The target was an acetyltransferase (GNAT) family protein from Saccharopolyspora.

Target sequence: MTITIEPASPDSAPAQRLLQALHTEQIELYGHADPAEAVIAEFTPPHGVFLLAYFEKEPVGCGGIRTFARGVAEVRKMFVRPDQRGSGIGRRILADLEKFAADPELIGAKRIRLETGIRNTSAIGLYDSSGYAAIDSYVPGRTEVNVAREKQIG

Starting minibinder sequence: DEAEVYYYMNQLNKLLNALDADPNDPKLRARLAELRPKWKEFEAAAEAFLAKLEAMSPEELRKKGFVPGDAMTQVEMLRDYRKEVEELEAQ

In silico complex, binder last:
């Protein structure tokens, strides 16, 4: 599979198409969704990054990571188009985000954490098979709808 | 201004992490002292930014891309870094 992954602003047109699709999927799963808009500065190097994955010039997936706390990075905005799932795109994006987080000249994190919807079984499976372990959920007001994961990377 | 806040938070985060390993390294202490004048100017801008976030309704925060608690996590991180710098300067 020929996948190209590159940094992009989350407000760029290809990023917004994917984030709108993520937003729609969240509405379908939970009846509400996080905004498709993003705080751009949180996903700007060296504090964070937003990545787009392309298959033959088509944006097929995205993901972001940001500094969360001292030594801790947080994954956000992971999405792969439904018609492109099962081909390793999400794992590829996650691997690149983990490299960004671990880089001492960028985030320099020792741990990566995230929250995802409790019914997002494909995302949970990705994180569990990528070495993430369950932790208590940490976003206020989300404990009944989210699960949390964490991975040691340094 | 918002990007500037996050940039300085990253620079301070890396410096403080290095100082955890070697708190009396004269090069790291000199770098902290170099940041101090910019930190004072930064503190005023950062507190103004934080005050804006604290005044926003949940709907306003959501429209800017924040999830619940997200803005306060960033606020808390900035205030923690301020306290750590003040503690190091008192040594």
């Amino acid at each position: 599979m020929t996948i190209t992954i590159e940094p992009a602003s989350p407000d760029s047109a290809p990023a917004q198409r994917l984030l709108q699709a993520l937003h729609t999927e969240q509405i379908e799963l939970y009846g509400h969704a996080d905004p498709a808009e993003a705080v751009i500065a949180e996903f700007t190097p060296p504090h964070g990054v937003f990545l787009l994955a392309y298959f033959e010039k088509e944006p097929v997936g995205c993901g972001g990571i940001r500094t969360f706390a001292r030594g801790v990075a947080e994954v956000r905005k992971m999405f792969v188009r439904p018609d492109q799932r099962g081909s390793g795109i999400g794992r590829r994006i996650l691997a690149d985000l983990e490299k960004f987080a671990a880089d001492p000249e960028l985030i320099g994190a020792k741990r990566i954490r995230l929250e995802t919807g409790i019914r997002n079984t494909s995302a949970i499976g990705l994180y569990d098979s990528s070495g993430y372990a369950a932790i208590d959920s940490y976003v206020p007001g989300r404990t009944e709808v989210n699960v949390a994961r964490e991975k040691q990377i340094g | 201004d918002e990007a500037e806040v996050y940039y300085y938070m990253n620079q301070l985060n890396k410096l403080l992490n290095a100082l955890d390993a070697d708190p009396n390294d004269p090069k790291l202490r000199a770098r902290l002292a170099e940041l101090r004048p910019k930190w004072k100017e930064f503190e005023a801008a950062a507190e103004a930014f934080l005050a804006k976030l604290e005044a926003m309704s949940p709907e306003e925060l959501r429209k800017k891309g924040f999830v619940p608690g997200d803005a306060m996590t960033q606020v808390e991180m900035l205030r923690d870094y301020r306290k750590e710098v003040e503690e190091l300067e008192a040594q």

All structures and binding outcomes here were predicted computationally, and none was measured in an experiment.

## Design 1

The binder received N13L, G69S and M77R. Asn13 had grazed target Arg70, Gly71 and Ile107, Gly69 had grazed target Pro140, and Met77 had rested on target Ala69. Predicted affinity fell sharply, and the starting sequence remained the working design. The variant could not be placed reliably on the target, so its contacts could not show which change was responsible.

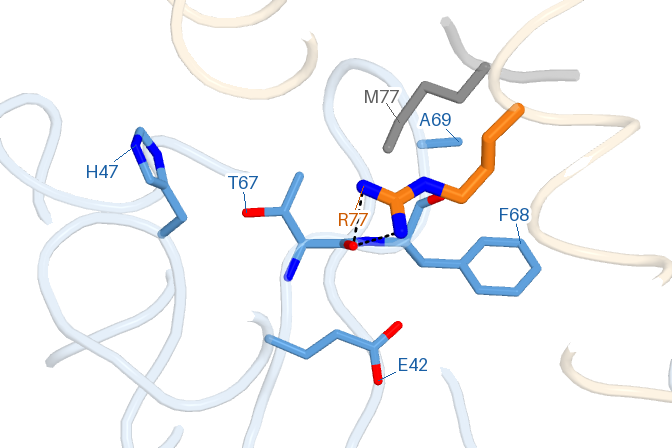
M77R near target His47, Thr67, Phe68 and Ala69, with the old side chain in gray, the new one in orange and target residues in blue. Dashes in these pictures mark polar contacts in a single prediction; some don't hold up in repeat predictions, and the text doesn't count them.

## Design 2

Q74W replaced a helix 4 glutamine that lightly touched target Glu42 and Arg66. The change was predicted to impair binding and was dropped. No dependable binding pose emerged, perhaps because a bulky indole fitted poorly beside these charged residues.

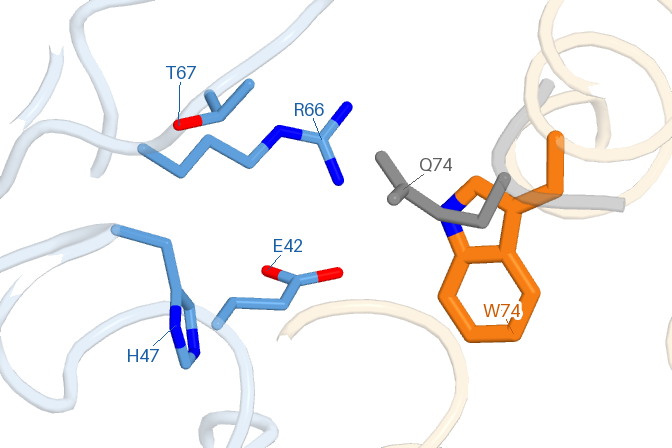
Q74W beside target Glu42, His47, Arg66 and Thr67.

## Design 3

L16F altered a helix 1 leucine that lay against target Arg70 and hydrogen-bonded to it through the binder backbone. Predicted affinity was about the same, and leucine stayed. Phenylalanine kept both interactions while a few contacts shifted elsewhere, suggesting that either hydrophobic side chain could serve.

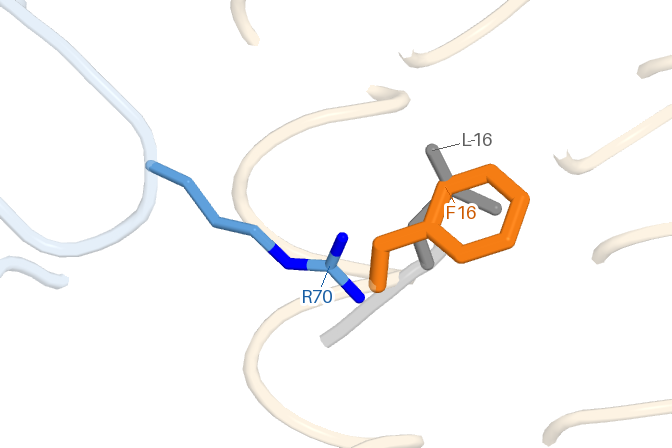
L16F beside target Arg70.

## Design 4

A3P, Y6N and K63R came together. Binder Tyr6 had packed against target Ala41, Glu42 and His47, with a hydrogen bond to Glu42, while Ala3 and Lys63 had only brushed target Ala41 and Glu37, respectively. The design came out far behind in the prediction and was discarded. Its pose was uncertain. Losing the aromatic ring was a plausible cause, although proline could also have disturbed helix 1.

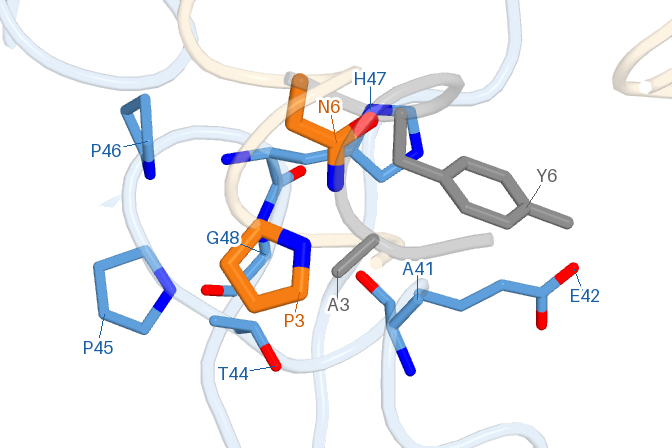
Y6N and A3P laid onto the working design's pose, near target Ala41, Glu42, Pro46 and His47.

## Design 5

N10G removed a helix 1 side chain that touched target Pro46 and hydrogen-bonded to the backbone of target Leu106. Predicted affinity rose, and the change entered the working design.

Gly10 only skimmed target Pro46 and His47, but other binder residues adjusted. Lys14 exchanged a hydrogen bond to the backbone of target Glu105 for a salt bridge, Asn17 bonded to the backbone of target Ile107, and Met77 reached target Thr67. Glycine usually costs helix stability, but here the freed space may have let the helix settle against the target's loops.

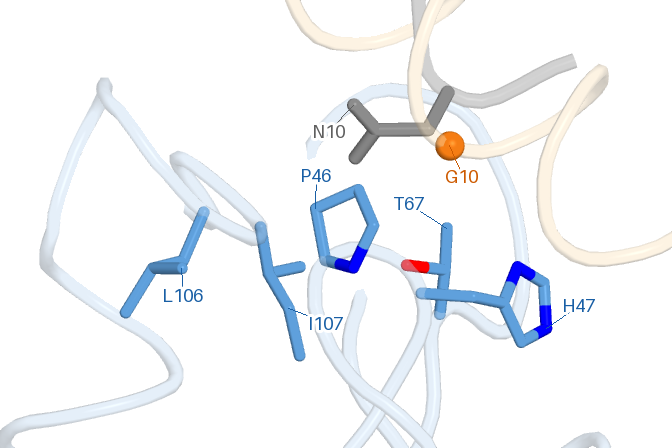
N10G near target Pro46, His47, Leu106 and Ile107.

## Design 6

K14V replaced the lysine paired with target Glu105, and M77L replaced a methionine then lying against target His47, Thr67 and Phe68. The pair was predicted to improve binding, and both changes were kept.

Val14 packed against target Pro46 and Glu105, and Leu77 against target Thr67 and Ala69. Binder Asn13 and Asn17 gained hydrogen bonds to the target backbone at Leu106 and Pro104, respectively. Compact hydrophobic side chains may have fitted well enough to outweigh the lost salt bridge, though neither change was tested alone.

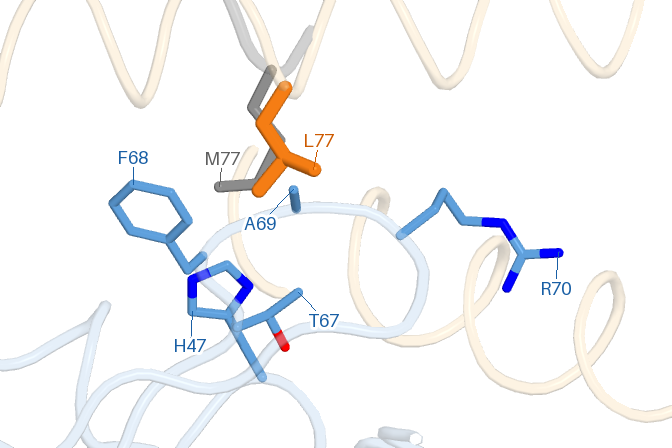
M77L among target His47, Thr67, Phe68 and Ala69.

## Design 7

G69K and L77Y both lay in helix 4, where Gly69 had skimmed target Pro140 and Leu77 had sat on target Thr67 and Ala69. Predicted affinity fell steeply, and neither change was retained. Lys69 packed against target Pro140, but Tyr77 made only faint contact with target Phe68, and binder Pro68 left target Arg142. Tyrosine may have been too large for the leucine's place, although the added lysine could also have shifted the helix.

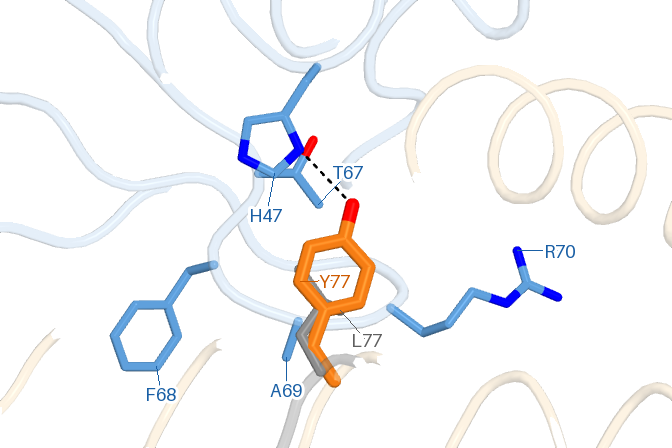
L77Y near target Thr67, Phe68 and Ala69.

## Design 8

Helix 4 received P68L, T73N and E76Q. Pro68 had leaned on target Arg142 and Thr73 on target Phe68, while Glu76 had no lasting contact. This variant came out ahead in the prediction and became the working design.

Asn73 still packed against target Phe68 and added hydrogen bonds to its backbone and to target Arg66. Leu68 and Gln76 had no consistent partners, and some contacts disappeared, including the hydrogen bond from binder Tyr6 to target Glu42. The Asn73 amide, able to both donate and accept hydrogen bonds, offered a plausible explanation, but the gain belonged to the three changes together.

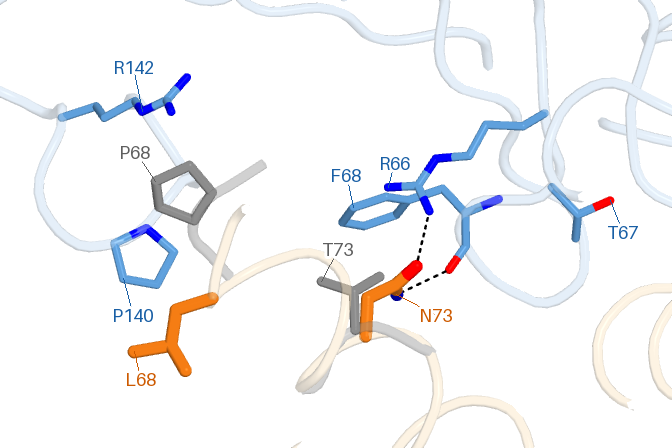
T73N and P68L with target Arg66, Phe68, Pro140 and Arg142.

## Design 9

K40R and F42Y changed helix 2 residues with no stable target contact, and N73Q lengthened the amide bonded to target Arg66 and Phe68. The design came out level in the prediction and was not adopted. Gln73 kept the contacts with target Phe68, but target Arg66 lost both that residue's hydrogen bond and its salt bridge to binder Asp70. Those links to Arg66 therefore seemed dispensable.

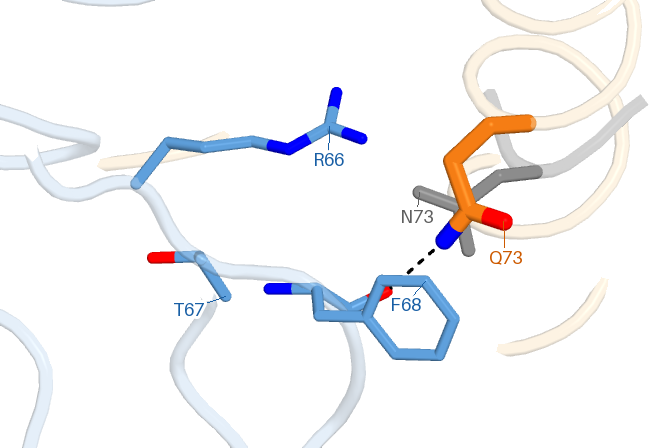
N73Q beside target Arg66, Thr67 and Phe68.

## Design 10

N17D was combined with N73T. Binder Asn17 had hydrogen-bonded to target Arg70 and the backbone of target Pro104 and Ile107, and binder Asn73 to target Arg66 and Phe68. The changes were predicted to impair binding severely and were rejected.

No reliable pose was found. Earlier designs had docked with Thr73, which cast suspicion on Asp17: unlike asparagine, a charged aspartate cannot donate side-chain hydrogen bonds to backbone carbonyls. The two effects were not separated, however.

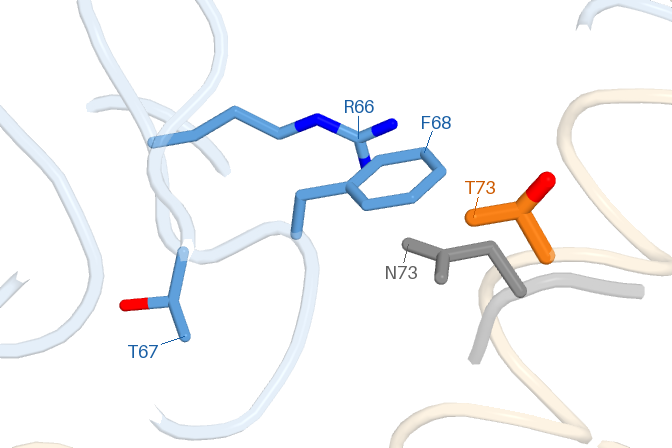
N73T laid onto the working design's pose, beside target Arg66, Thr67 and Phe68.

## Design 11

E2G removed a helix 1 side chain touching target Val39, and K64L replaced a helix 3 lysine with no regular target partner. Predicted affinity held roughly steady, and the working design stood. Neither new residue engaged the target, though binder Phe66 picked up target Asp34 and Val139, and binder Met72 reached target Pro140. The Glu2 contact appeared nonessential.

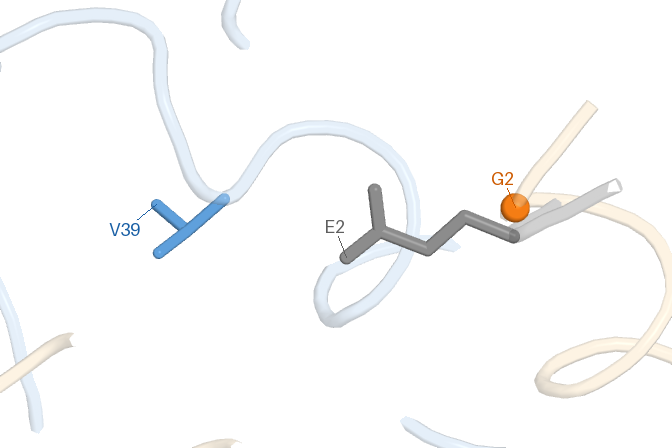
E2G beside target Val39.

## Design 12

Y7S accompanied D70V. Binder Tyr7 had no persistent contact, whereas binder Asp70 formed salt bridges with target Arg66 and Arg76 while sitting near the like-charged target Glu42. Predicted binding was essentially unchanged, and neither change was carried forward. Ser7 grazed target Thr44, and Val70 grazed target Glu42. Relief of charge repulsion may have offset the lost salt bridges.

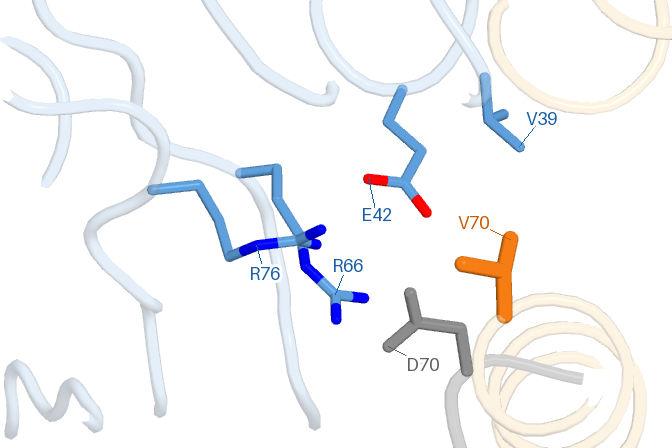
D70V among target Val39, Glu42, Arg66 and Arg76.

## Design 13

A18K changed a helix 1 alanine with no sustained target contact, and G69S changed the glycine at the edge of target Pro140. Predicted affinity rose, and both joined the working design.

Lys18 formed a salt bridge with target Glu105, Ser69 lightly touched target Val139 and Pro140, and binder Asn13 gained a hydrogen bond to target Arg70. Giving Glu105 a positive partner again, while keeping binder Val14, may have helped, although serine could also have contributed.

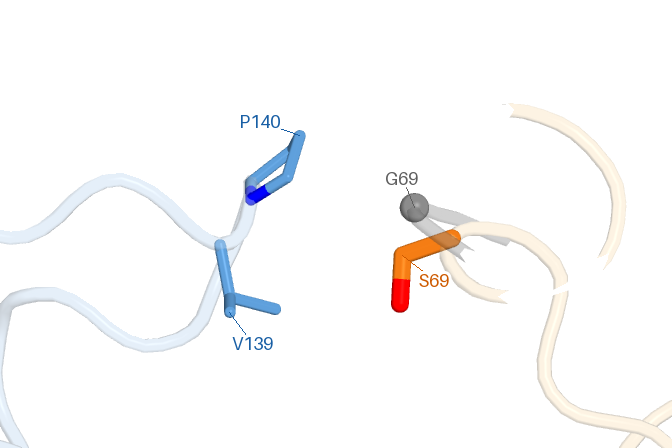
G69S near target Val139 and Pro140.

## Design 14

Y6W enlarged the ring lying on target Val39, Ala41, Glu42 and His47, and K18D reversed the charge facing target Glu105. The design came out behind in the prediction and was set aside. Trp6 kept the ring's contacts except Val39, Asp18 put a negative charge beside Glu105, and binder Asn13 lost its bond to target Arg70. Repulsion was a likely cause, but a cost from tryptophan could not be excluded.

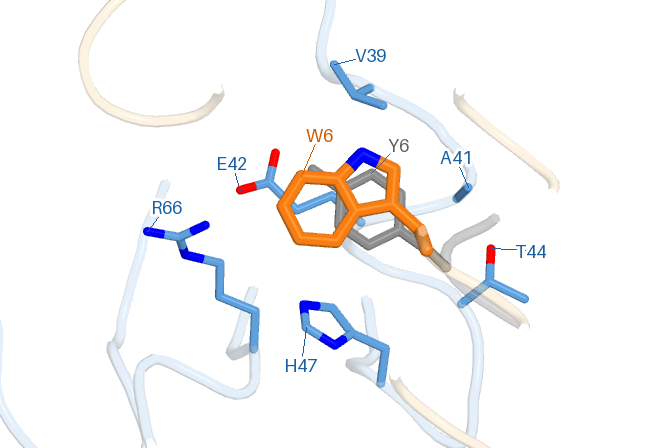
Y6W against target Val39, Ala41, Glu42 and His47.

## Design 15

L16H, D70F and E84A were made together. Binder Leu16 and Glu84 had both packed against target Arg70, with Glu84 adding a salt bridge. Binder Asp70 had paired with target Arg76, beside target Val39 and Glu42. Predicted affinity fell greatly, leaving the working design unchanged.

His16 still touched target Arg70, but Ala84 hardly reached it, and binder Asn13 and Asn17 lost their hydrogen bonds to it. Phe70 lay against target Arg66 and Arg76. The weakened network around Arg70 probably mattered, and the bulk of Phe70 may have added to the loss.

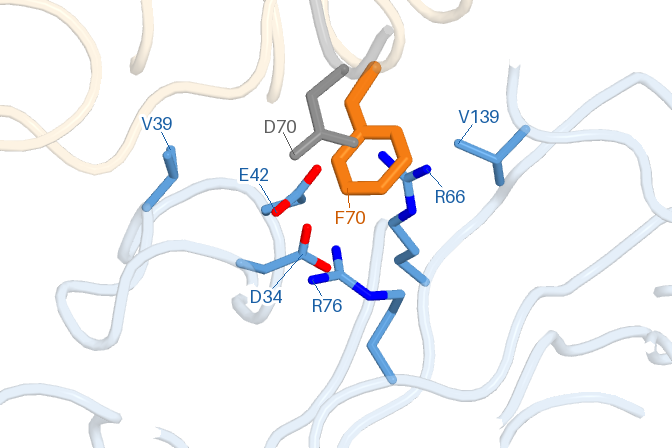
D70F among target Val39, Glu42, Arg66 and Arg76.

## Design 16

L16F, N17F and D20E changed helix 1 residues that met target Arg70 through packing, a hydrogen bond and a salt bridge, respectively. Asn17 had also bonded to the backbone of target Ile107. The combination was predicted to impair binding strongly and was dropped.

Phe16 and Glu20 preserved their predecessors' contacts, whereas Phe17 lost the hydrogen bonds and rested on target Gly108. Since L16F alone had been neutral and Glu20 kept its salt bridge, the missing Asn17 amide was the likeliest cause.

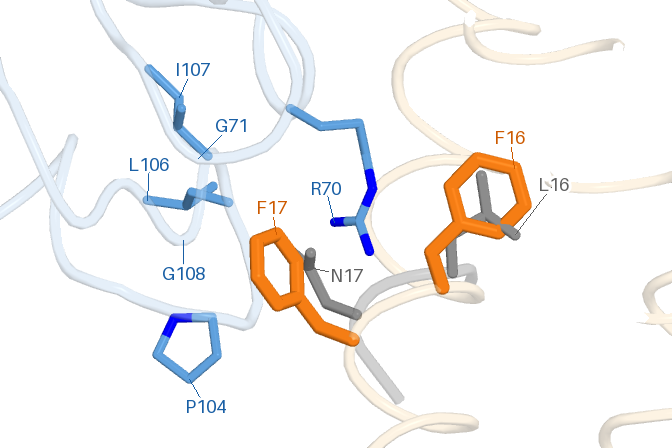
N17F and L16F near target Arg70, Pro104, Ile107 and Gly108.

## The final design and what the predictions favored

Design 13 was the best overall and came out far ahead of the start in the prediction, with a confidently modelled interface. It carried N10G, K14V, A18K, P68L, G69S, T73N, E76Q and M77L.

Final sequence: DEAEVYYYMGQLNVLLNKLDADPNDPKLRARLAELRPKWKEFEAAAEAFLAKLEAMSPEELRKKGFVLSDAMNQVQLLRDYRKEVEELEAQ

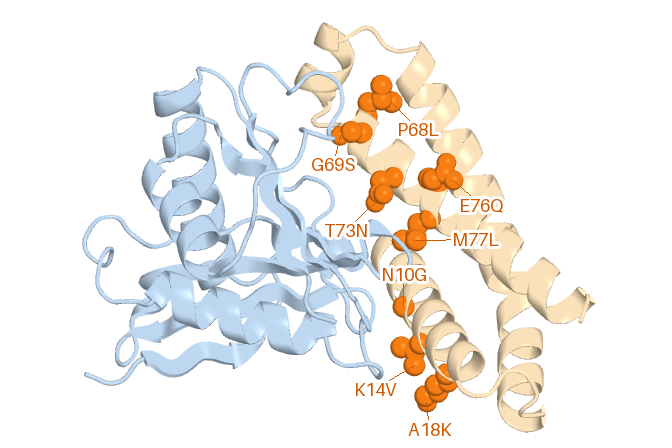
The final complex, with the target in pale blue, the binder in pale orange and side chains that differ from the start as orange spheres.

The predictions favored a binder whose helices 1 and 4 surrounded target Arg70, with amides at 13 and 17, acids at 20 and 84, and packing from Leu16 and Tyr81. The amides also bonded to the target backbone at Ile107. Elsewhere on helix 1, they favored tyrosine at 6 against target Ala41, Glu42 and His47, glycine at 10, a compact hydrophobic residue at 14 against target Pro46, and a positive charge at 18 facing target Glu105. On helix 4, they favored an amide at 73 for the backbone of target Phe68 and leucine at 77 against target Thr67 and Ala69. Only N10G showed its predicted benefit in isolation.

Binder positions 2, 7, 40, 42 and 64 appeared tolerant, and position 70 accepted valine. The predictions argued against tryptophan at 74 and, on the less certain evidence of combined changes, against replacing Asn17, removing the ring at 6, placing an acid at 18, putting arginine or tyrosine at 77, or stripping partners from target Arg70.